# Designing a minibinder against a Paraburkholderia MarR family regulator

The target is a MarR family winged helix-turn-helix transcriptional regulator from Paraburkholderia.

Target sequence: MTTDLEQRFGFLIADVGRLCGKRYDDLAKASVDLTRAQARIIAYLAHYGDMNQVSLAQRLEVAPISAGRLLERLEEKGWVARAANPNDRRELQVSLTPKAEAVLTAARRVGDEVQAEALAGFTPEEAEQFSQMLQRVRANLGPLVER

Starting binder sequence: SSVPDEQFELLEMVIRNRVDEDMPIRRDGDSLIATANRSDYEEALILADRNAVIRKLTLLSEDGDRYVVRIEPASLEEADLRIQVNGLMGLLYG

Predicted complex (target, then binder):
């Protein structure tokens, strides 16, 4: 089976994902010194609200120690605060600070810029159809991975 | 070293495909040594935790935006390693 490797669905998804991430880093560096992983964490906290560090690690699909390493930089920048969990003082509750509002706005703007570059030449109808197709793929795979 | 050369080649391919295609990587005994900027270091941390092909990632130094890491390959049987690498590279899955 020597089908064109670069056109296989799995290869394309991985490549496009990496390229979008690299573009994100380049554009974010010019504005807020924000990495793509940091943006993802801030977006998760903004969407899901405060959560403990173990729960955040689970959402990121990383070990708790790795989540802690990622959060250290965000805490140094004043975007995230960590505090002892009232129900388990060894467990840290993670929250966005008020300072993170501007960063979240910038992160969303950078994401919009990456999308505009990635979809250059698409009509508005094509862009919407592509988004809907991607959402359908996610709906098909999500329940299978989570079992 | 006791780790086959092929296993290191597969691990490098995964890192370049998933993190950065031009990442400086060299072999050091039974490990790889990679140099990354902060964002690529963060993605390598995530890759290591999400995937069975990496046993451990250790930060050796941090100086500004330069991160030097040691990446230890997983102790997988070769058949299992190839399945995991092929999946990560999109080689077996559509």
């Amino acid at each position: 089976m020597t089908t064109d490797l670069e056109q296989r669905f799995g290869f394309l998804i991985a490549d496009v994902g990496r390229l979008c991430g690299k573009r994100y880093d380049d554009l974010a560096k010019a504005s807020v010194d924000l990495t793509r992983a940091q943006a993802r964490i801030i977006a998760y906290l903004a969407h899901y609200g405060d959560m403990n560090q173990v729960s955040l690690a689970q959402r990121l699909e990383v070990a708790p120690i790795s989540a802690g390493r990622l959060l250290e930089r965000l805490e140094e920048k004043g975007w995230v605060a960590r505090a002892a969990n009232p129900n388990d003082r060894r467990e840290l509750q993670v929250s966005l600070t008020p300072k993170a509002e501007a960063v979240l706005t910038a992160a969303r703007r950078v994401g919009d810029e990456v999308q505009a570059e990635a979809l250059a030449g698409f009509t508005p109808e094509e862009a919407e159809q592509f988004s809907q197709m991607l959402q359908r793929v996610r709906a098909n795979l999500g329940p299978l991975v989570e079992r | 070293s006791s780790v086959p050369d092929e296993q290191f080649e597969l691990l490098e391919m995964v890192i370049r495909n998933r993190v950065d295609e031009d990442m400086p990587i060299r072999r050091d005994g039974d490990s790889l040594i990679a140099t990354a900027n902060r964002s690529d270091y963060e993605e390598a941390l995530i890759l290591a935790d999400r995937n069975a092909v990496i046993r451990k990632l250790t930060l050796l130094s941090e100086d500004g935006d330069r991160y030097v890491v040691r990446i230890e390959p997983a102790s997988l049987e070769e058949a299992d390693l190839r399945i995991q690498v092929n999946g990560l590279m999109g080689l077996l899955y559509g």

Every structure and outcome here comes from computation, not from measurement.

## Trial 1: G94W

G94, the binder's C-terminal residue, only grazes target R8. With tryptophan there, predicted affinity increases, and the variant becomes the current lead. W94 lies lightly against target G10, F11 and A14. This patch is largely nonpolar, so the indole ring probably offers some hydrophobic contact that glycine cannot.

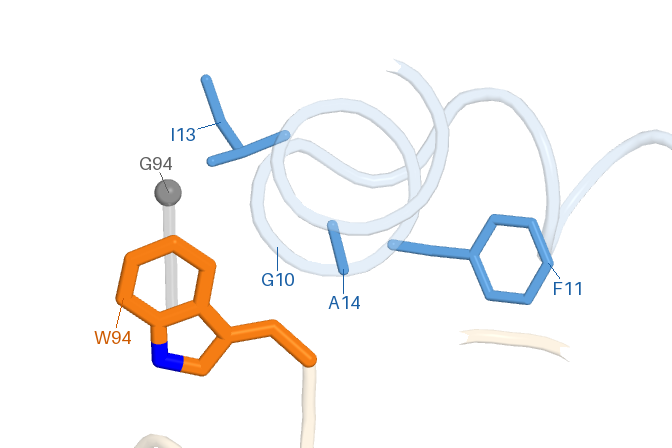
G94W near target G10, F11, I13 and A14, with the old side chain in gray, the new one in orange and target residues in blue. These views use one predicted model apiece and draw its polar contacts as dashes; some don't hold up in repeat predictions, and the text doesn't count them.

## Trial 2: N17Y

N17, in the binder's first helix, rests against target F11 and hydrogen-bonds through its backbone to target R18. Swapping it for tyrosine makes a far poorer predicted binder, and the lead stands. The variant has no reliable pose, so its contacts cannot be read. The long phenolic side chain may be too big for the site.

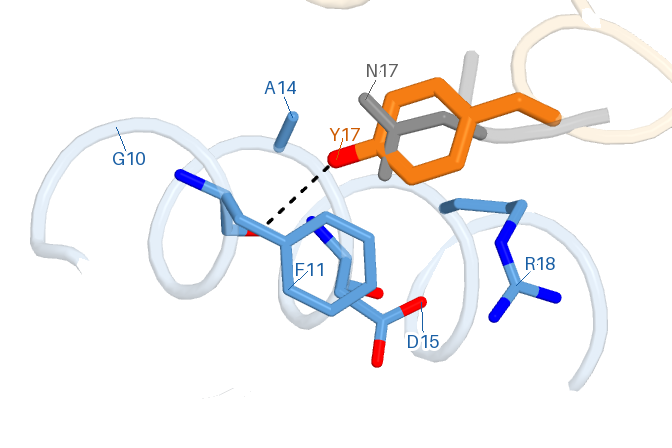
N17Y with target F11, A14, D15 and R18.

## Trial 3: S39D

S39, in the binder's second helix, hydrogen-bonds to target D25 and R36 and lies against target T35. Predicted affinity falls sharply with aspartate, so serine stays. The model cannot place the variant with confidence. A serine hydroxyl can both donate and accept hydrogen bonds, whereas a carboxylate only accepts them and would likely repel target D25.

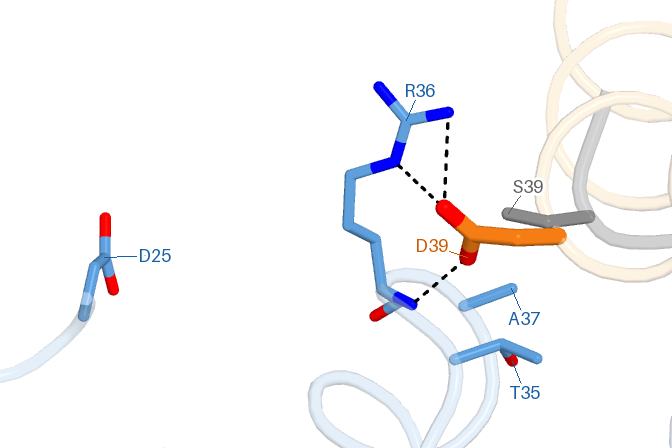
S39D among target D25, T35, R36 and A37.

## Trial 4: V19T

Binder V19, in the first helix, makes only glancing contact with target R18, K22 and R36. Threonine is almost the same shape, yet predicted affinity decreases steeply and the swap is dropped. No dependable pose remains. Valine's faint contacts do not explain so large a loss.

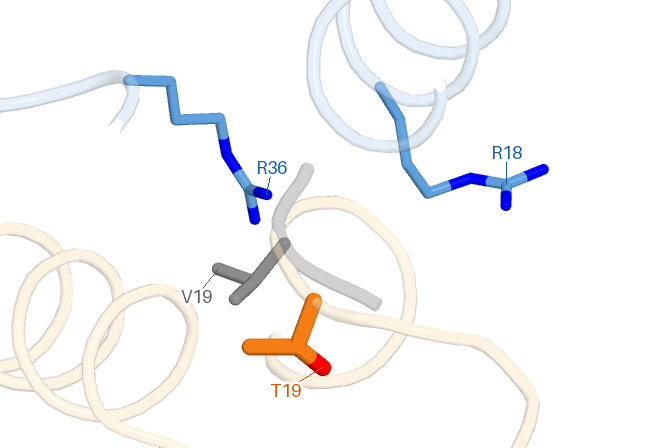
V19T near target R18 and R36.

## Trial 5: M13N, R16Y, S39E and D40Y

In the binder's first helix, M13 brushes target L5 and the R16 backbone hydrogen-bonds to target R18. In the second, S39 bonds to target D25 and R36, while D40 forms salt bridges with target K22 and R36 despite sitting near the like-charged D25.

The combination is a much poorer predicted binder and is set aside. Its placement is uncertain, and no single swap can be blamed. Putting an acid at 39 while removing the one at 40 plausibly upsets the polar network around target R36.

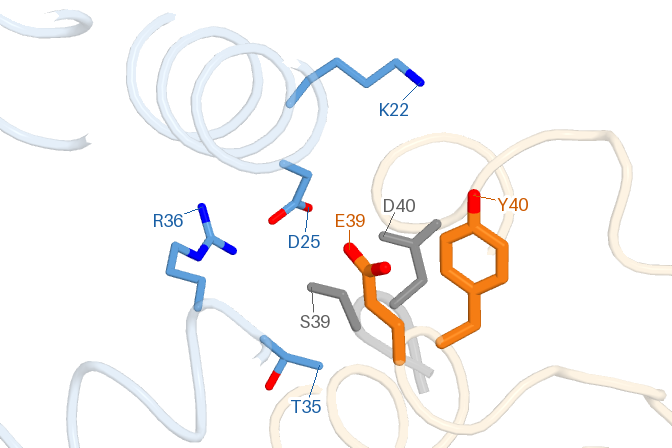
S39E and D40Y with target K22, D25, T35 and R36.

## Trial 6: R38D

Binder R38, in the second helix, lies against target R73, bringing positive charges together. With aspartate in its place, predicted affinity falls a long way, and the lead is unchanged. The complex no longer has a trustworthy pose. An opposite charge alone is evidently not enough, perhaps because aspartate is too short to reach target R73 or to replace arginine's packing.

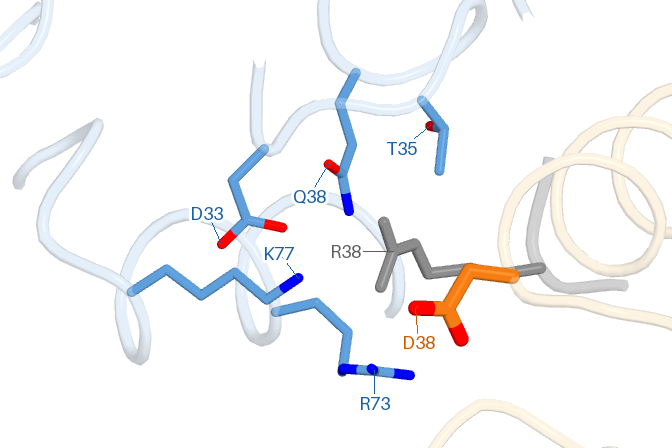
R38D with target D33, T35, Q38, R73 and K77.

## Trial 7: D65E

D65 sits in a binder loop with no lasting contact to the target. Glutamate leaves predicted affinity about level and is not adopted. E65 makes no stable contact either, as might be expected when the charge is preserved away from the interface.

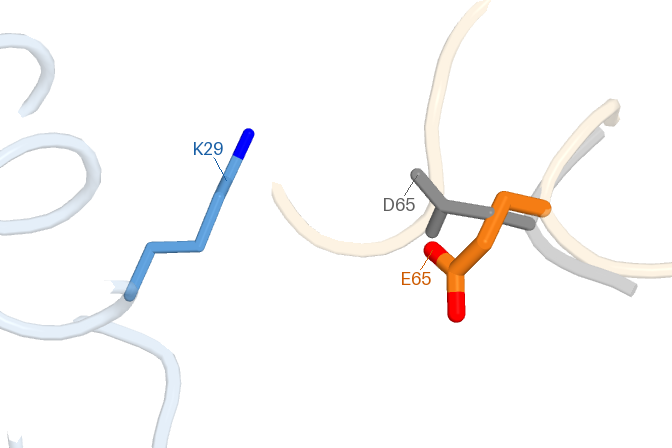
D65E and target K29.

## Trial 8: E21P, D30N, M89P and W94G

Binder loop residue E21 skims target R18, and W94 lightly touches target G10, F11 and A14. Neither D30, in a loop, nor M89, in the third helix, keeps contact with the target. Predicted affinity decreases greatly, and none of the swaps is kept.

P21 now presses against target R18, but N30, P89 and G94 make no lasting contact. Binder R16 loses its backbone bond to target R18, binder E42 its packing against target Q38, and binder E43 its salt bridge to target R36. Proline may distort the third helix, and the tryptophan is gone, but these effects cannot be separated.

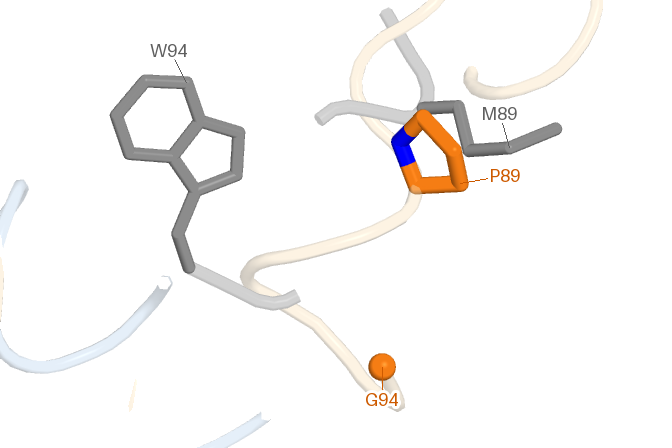
W94G and M89P, with no target residue close enough to be drawn.

## Trial 9: R18H

The binder's own R18, in the first helix, is in marginal contact with target A14 and R18. Histidine gives a better predicted binder, which takes over as the current lead. H18 settles against target A14, although the salt bridge from binder R50 to target E61 disappears. A compact, mostly neutral ring probably fits better over the alanine and avoids placing a positive charge near the target's arginine.

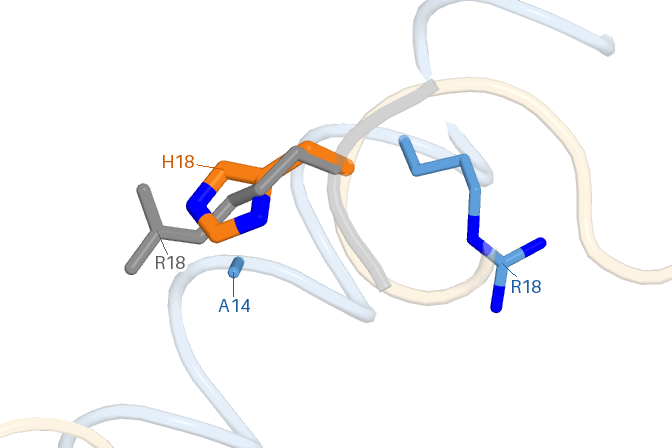
Binder R18H beside target A14 and R18.

## Trial 10: D49Q

D49, in the binder's second helix, sits against target V62 and A63 and hydrogen-bonds to the A63 backbone and to target S66. Predicted affinity falls steeply with glutamine, so aspartate is retained. No convincing pose emerges. A short carboxylate is well suited to accepting bonds from a backbone NH and a nearby hydroxyl, and the longer, neutral amide probably cannot match that geometry.

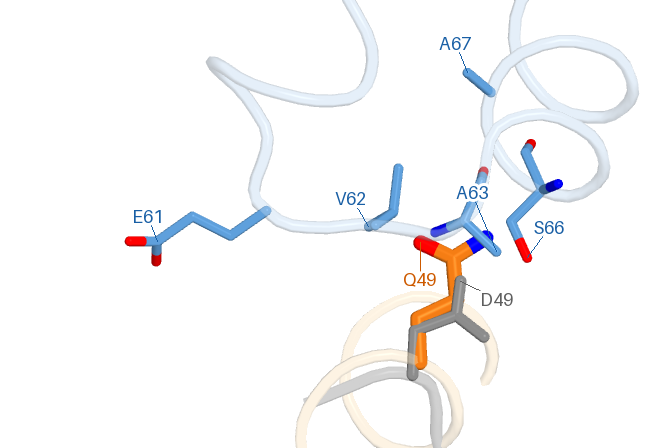
D49Q with target E61, V62, A63, S66 and A67.

## Trial 11: S39N, D40L, I46V and Y67F

Binder S39 and D40 supply hydrogen bonds and salt bridges around target K22, D25 and R36. Further along that helix, I46 covers target V62 and L70, while Y67, on a binder strand, just reaches target R73.

This variant is a far poorer predicted binder and goes no further. Its pose is unreliable. Leucine cannot form D40's salt bridges, and valine offers less hydrophobic surface than isoleucine, but the share of each swap is unknown.

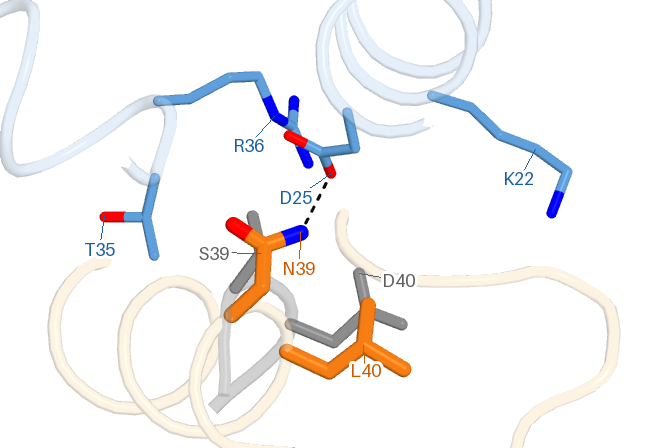
S39N and D40L with target K22, D25, T35 and R36.

## Trial 12: R16K, D20E, E43A and Y67H

The backbone of binder R16 bonds to target R18, and binder loop residue D20 pairs with target K22. E43, in the second helix, lies against target R36 and forms salt bridges with it and with target R40. Binder Y67 grazes target R73.

Predicted affinity decreases sharply, and the lead stays. The variant cannot be positioned reliably. Losing the E43 carboxylate is a plausible cause, though it is not tested alone.

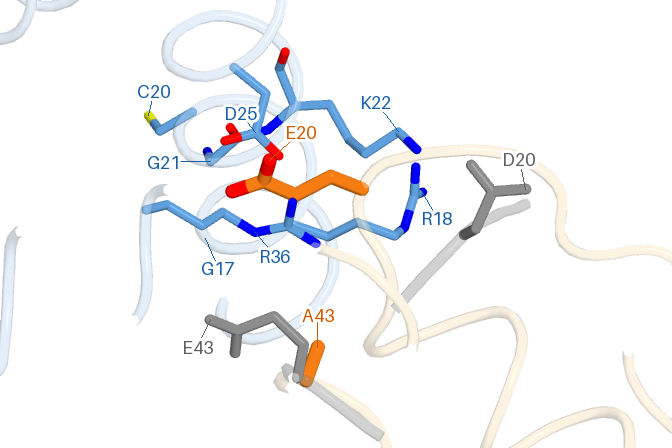
E43A and D20E with target R18, G21, K22, D25 and R36.

## Trial 13: N17F

In the current lead, binder N17 leans on target F11 and hydrogen-bonds to its backbone, while its own backbone bonds to target R18. Predicted affinity falls with phenylalanine, and the swap is not kept.

F17 spreads across target F11, A14 and D15 and keeps the bond to target R18, but cannot hydrogen-bond to F11. Binder R16 also loses its bond to target R18, and binder H18 slips off target A14. Together with N17Y, this suggests that a six-membered ring crowds its neighbours.

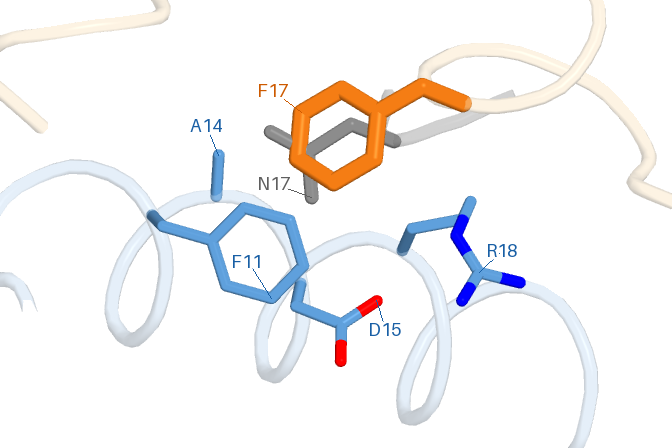
N17F against target F11, A14, D15 and R18.

## Trial 14: D20Q

Binder D20, in the loop after the first helix, forms a salt bridge with target K22. The glutamine variant is a much poorer predicted binder, so D20 remains. Q20 only brushes target R18 and K22. Binder R50 regains its salt bridge to target E61, but that does not compensate. The charge pairing with target K22 appears to be important.

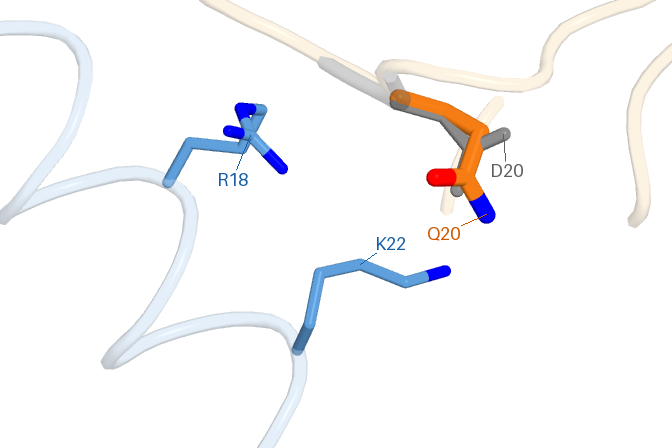
D20Q near target R18 and K22.

## Trial 15: R50K

R50, in the binder's second helix, hydrogen-bonds to the backbone of target L60 and lies along target E61. Predicted affinity decreases with lysine, and arginine is kept. K50 still touches target E61 and forms a salt bridge with it, but the bond to L60 is lost. That backbone bond seems to be worth more than the charge pair.

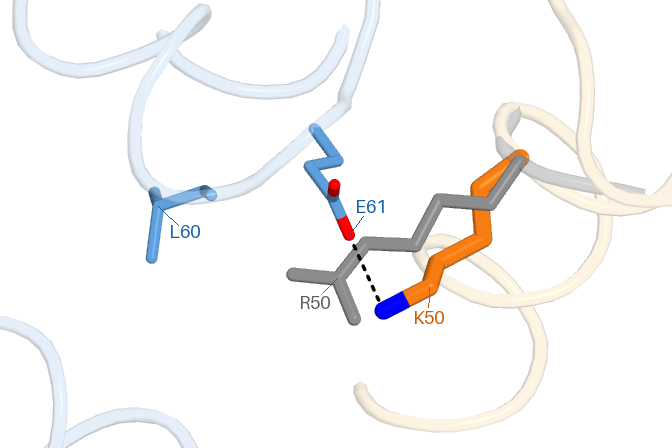
R50K with target L60 and E61.

## Trial 16: P4R, N17H, E21R and R38E

Binder P4, in the first helix, is clear of the target. N17 bonds to target F11 and R18, E21 skims target R18, and R38 lies against target T35 and the like-charged R73. Predicted affinity rises, and all four swaps pass into the current lead.

H17 keeps asparagine's hydrogen bonds and extends its packing to target A14 and D15. E38 stays against target T35, hydrogen-bonds to target Q38 and forms a salt bridge with target R73, perhaps using reach that aspartate lacks. Binder R4 stays off the interface, and R21 still only skims target R18.

At the binder's C-terminus, the Y93 backbone now bonds to target R8, and W94 rests on target F9 and gains a backbone-to-backbone bond with target G10. Binder R16 loses its bond to target R18, and binder L45 leaves target R69 and L70. No swap can be credited individually.

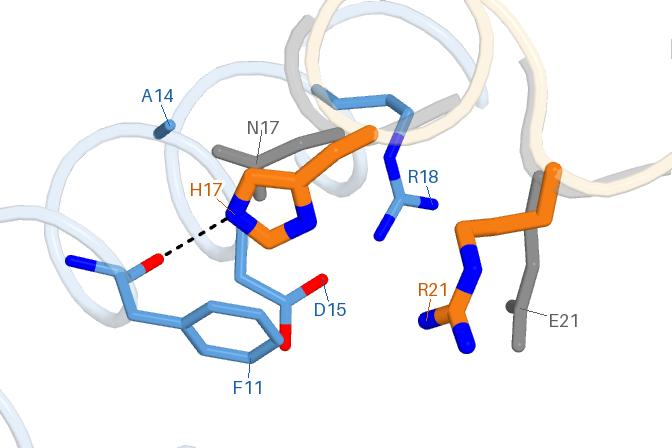
N17H and E21R with target F11, A14, D15 and R18.

## Trial 17: H17N, R50Q, N86E and W94G

Binder H17 covers target F11, A14 and D15, and R50 bonds to the target L60 backbone while sitting near the like-charged target R40. N86, in the third helix, is off the interface. W94 lies on target F9, G10 and I13, with its backbone bond to G10. Predicted affinity is essentially unchanged, so the lead holds.

N17 packs only against target F11, G94 hardly reaches the target, and E86 stays clear of it. Q50, however, keeps the L60 bond without the charge repulsion. Binder R16 recovers its bond to target R18, and binder L92 gains a backbone-to-backbone bond with target F11. Gains and losses may cancel, and the tryptophan appears dispensable in this combination.

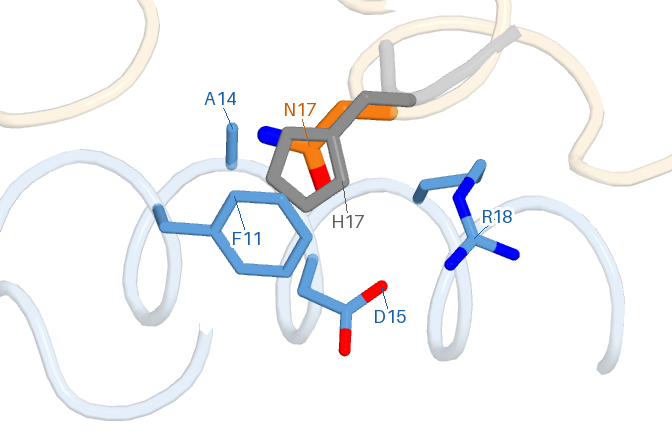
H17N with target F11, A14, D15 and R18.

## Trial 18: I46M

Binder I46, in the second helix, nestles against target V62 and L70. Methionine makes neither a better nor a poorer predicted binder, and isoleucine stays. M46 touches the same residues, suggesting that this hydrophobic patch accepts either shape.

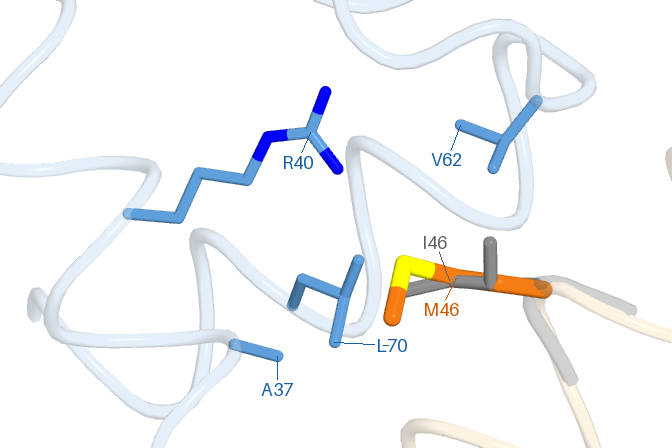
I46M with target A37, R40, V62 and L70.

## The best design and what the target favors

The best design comes from trial 16 and carries P4R, N17H, R18H, E21R, R38E and G94W. It is a far better predicted binder than the starting design, and its interface is modelled with confidence.

Final binder sequence: SSVRDEQFELLEMVIRHHVDRDMPIRRDGDSLIATANESDYEEALILADRNAVIRKLTLLSEDGDRYVVRIEPASLEEADLRIQVNGLMGLLYW

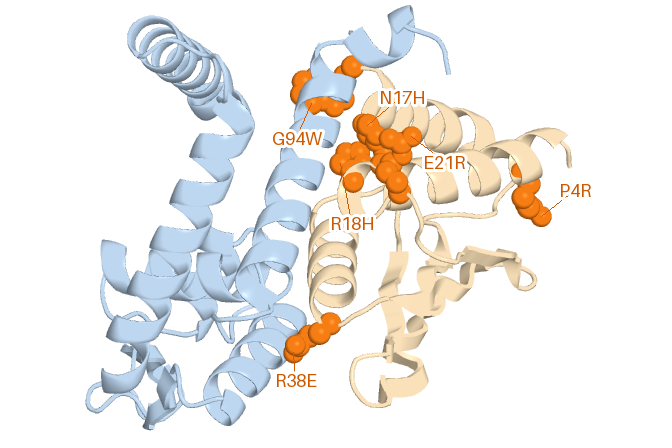
The whole final complex, with the target in pale blue, the binder in pale orange and the side chains that differ from the start as orange spheres.

The predictions favor acidic binder residues facing the target's basic ones: D20 at K22, D40 at K22 and R36, E43 at R36 and R40, and E38 at R73. The evidence is most direct for D20, since the others change in groups or, for R38D, without benefit. Among these acids, binder position 39 favors a small hydroxyl between target D25 and R36, and every variant replacing it loses its pose. Binder E42 hydrogen-bonds to target T35 and Q38 but is never varied.

Further along that helix, the predictions favor isoleucine or methionine at 46 over target V62 and L70, and aspartate at 49 for target A63 and S66. Position 50 seems to need a hydrogen-bond donor that reaches the target L60 backbone, as arginine and glutamine do.

Against the target's N-terminal helix, they favor asparagine or histidine at binder position 17 and histidine at 18. Tryptophan at 94 helps on its own, though one combination does as well without it.

The swaps that the predictions disfavor are tyrosine or phenylalanine at 17, threonine at 19, glutamine at 20 or 49, aspartate at 38 or 39, and lysine at 50. Near this target's polar sites, side-chain length and hydrogen-bond geometry appear to matter as much as charge.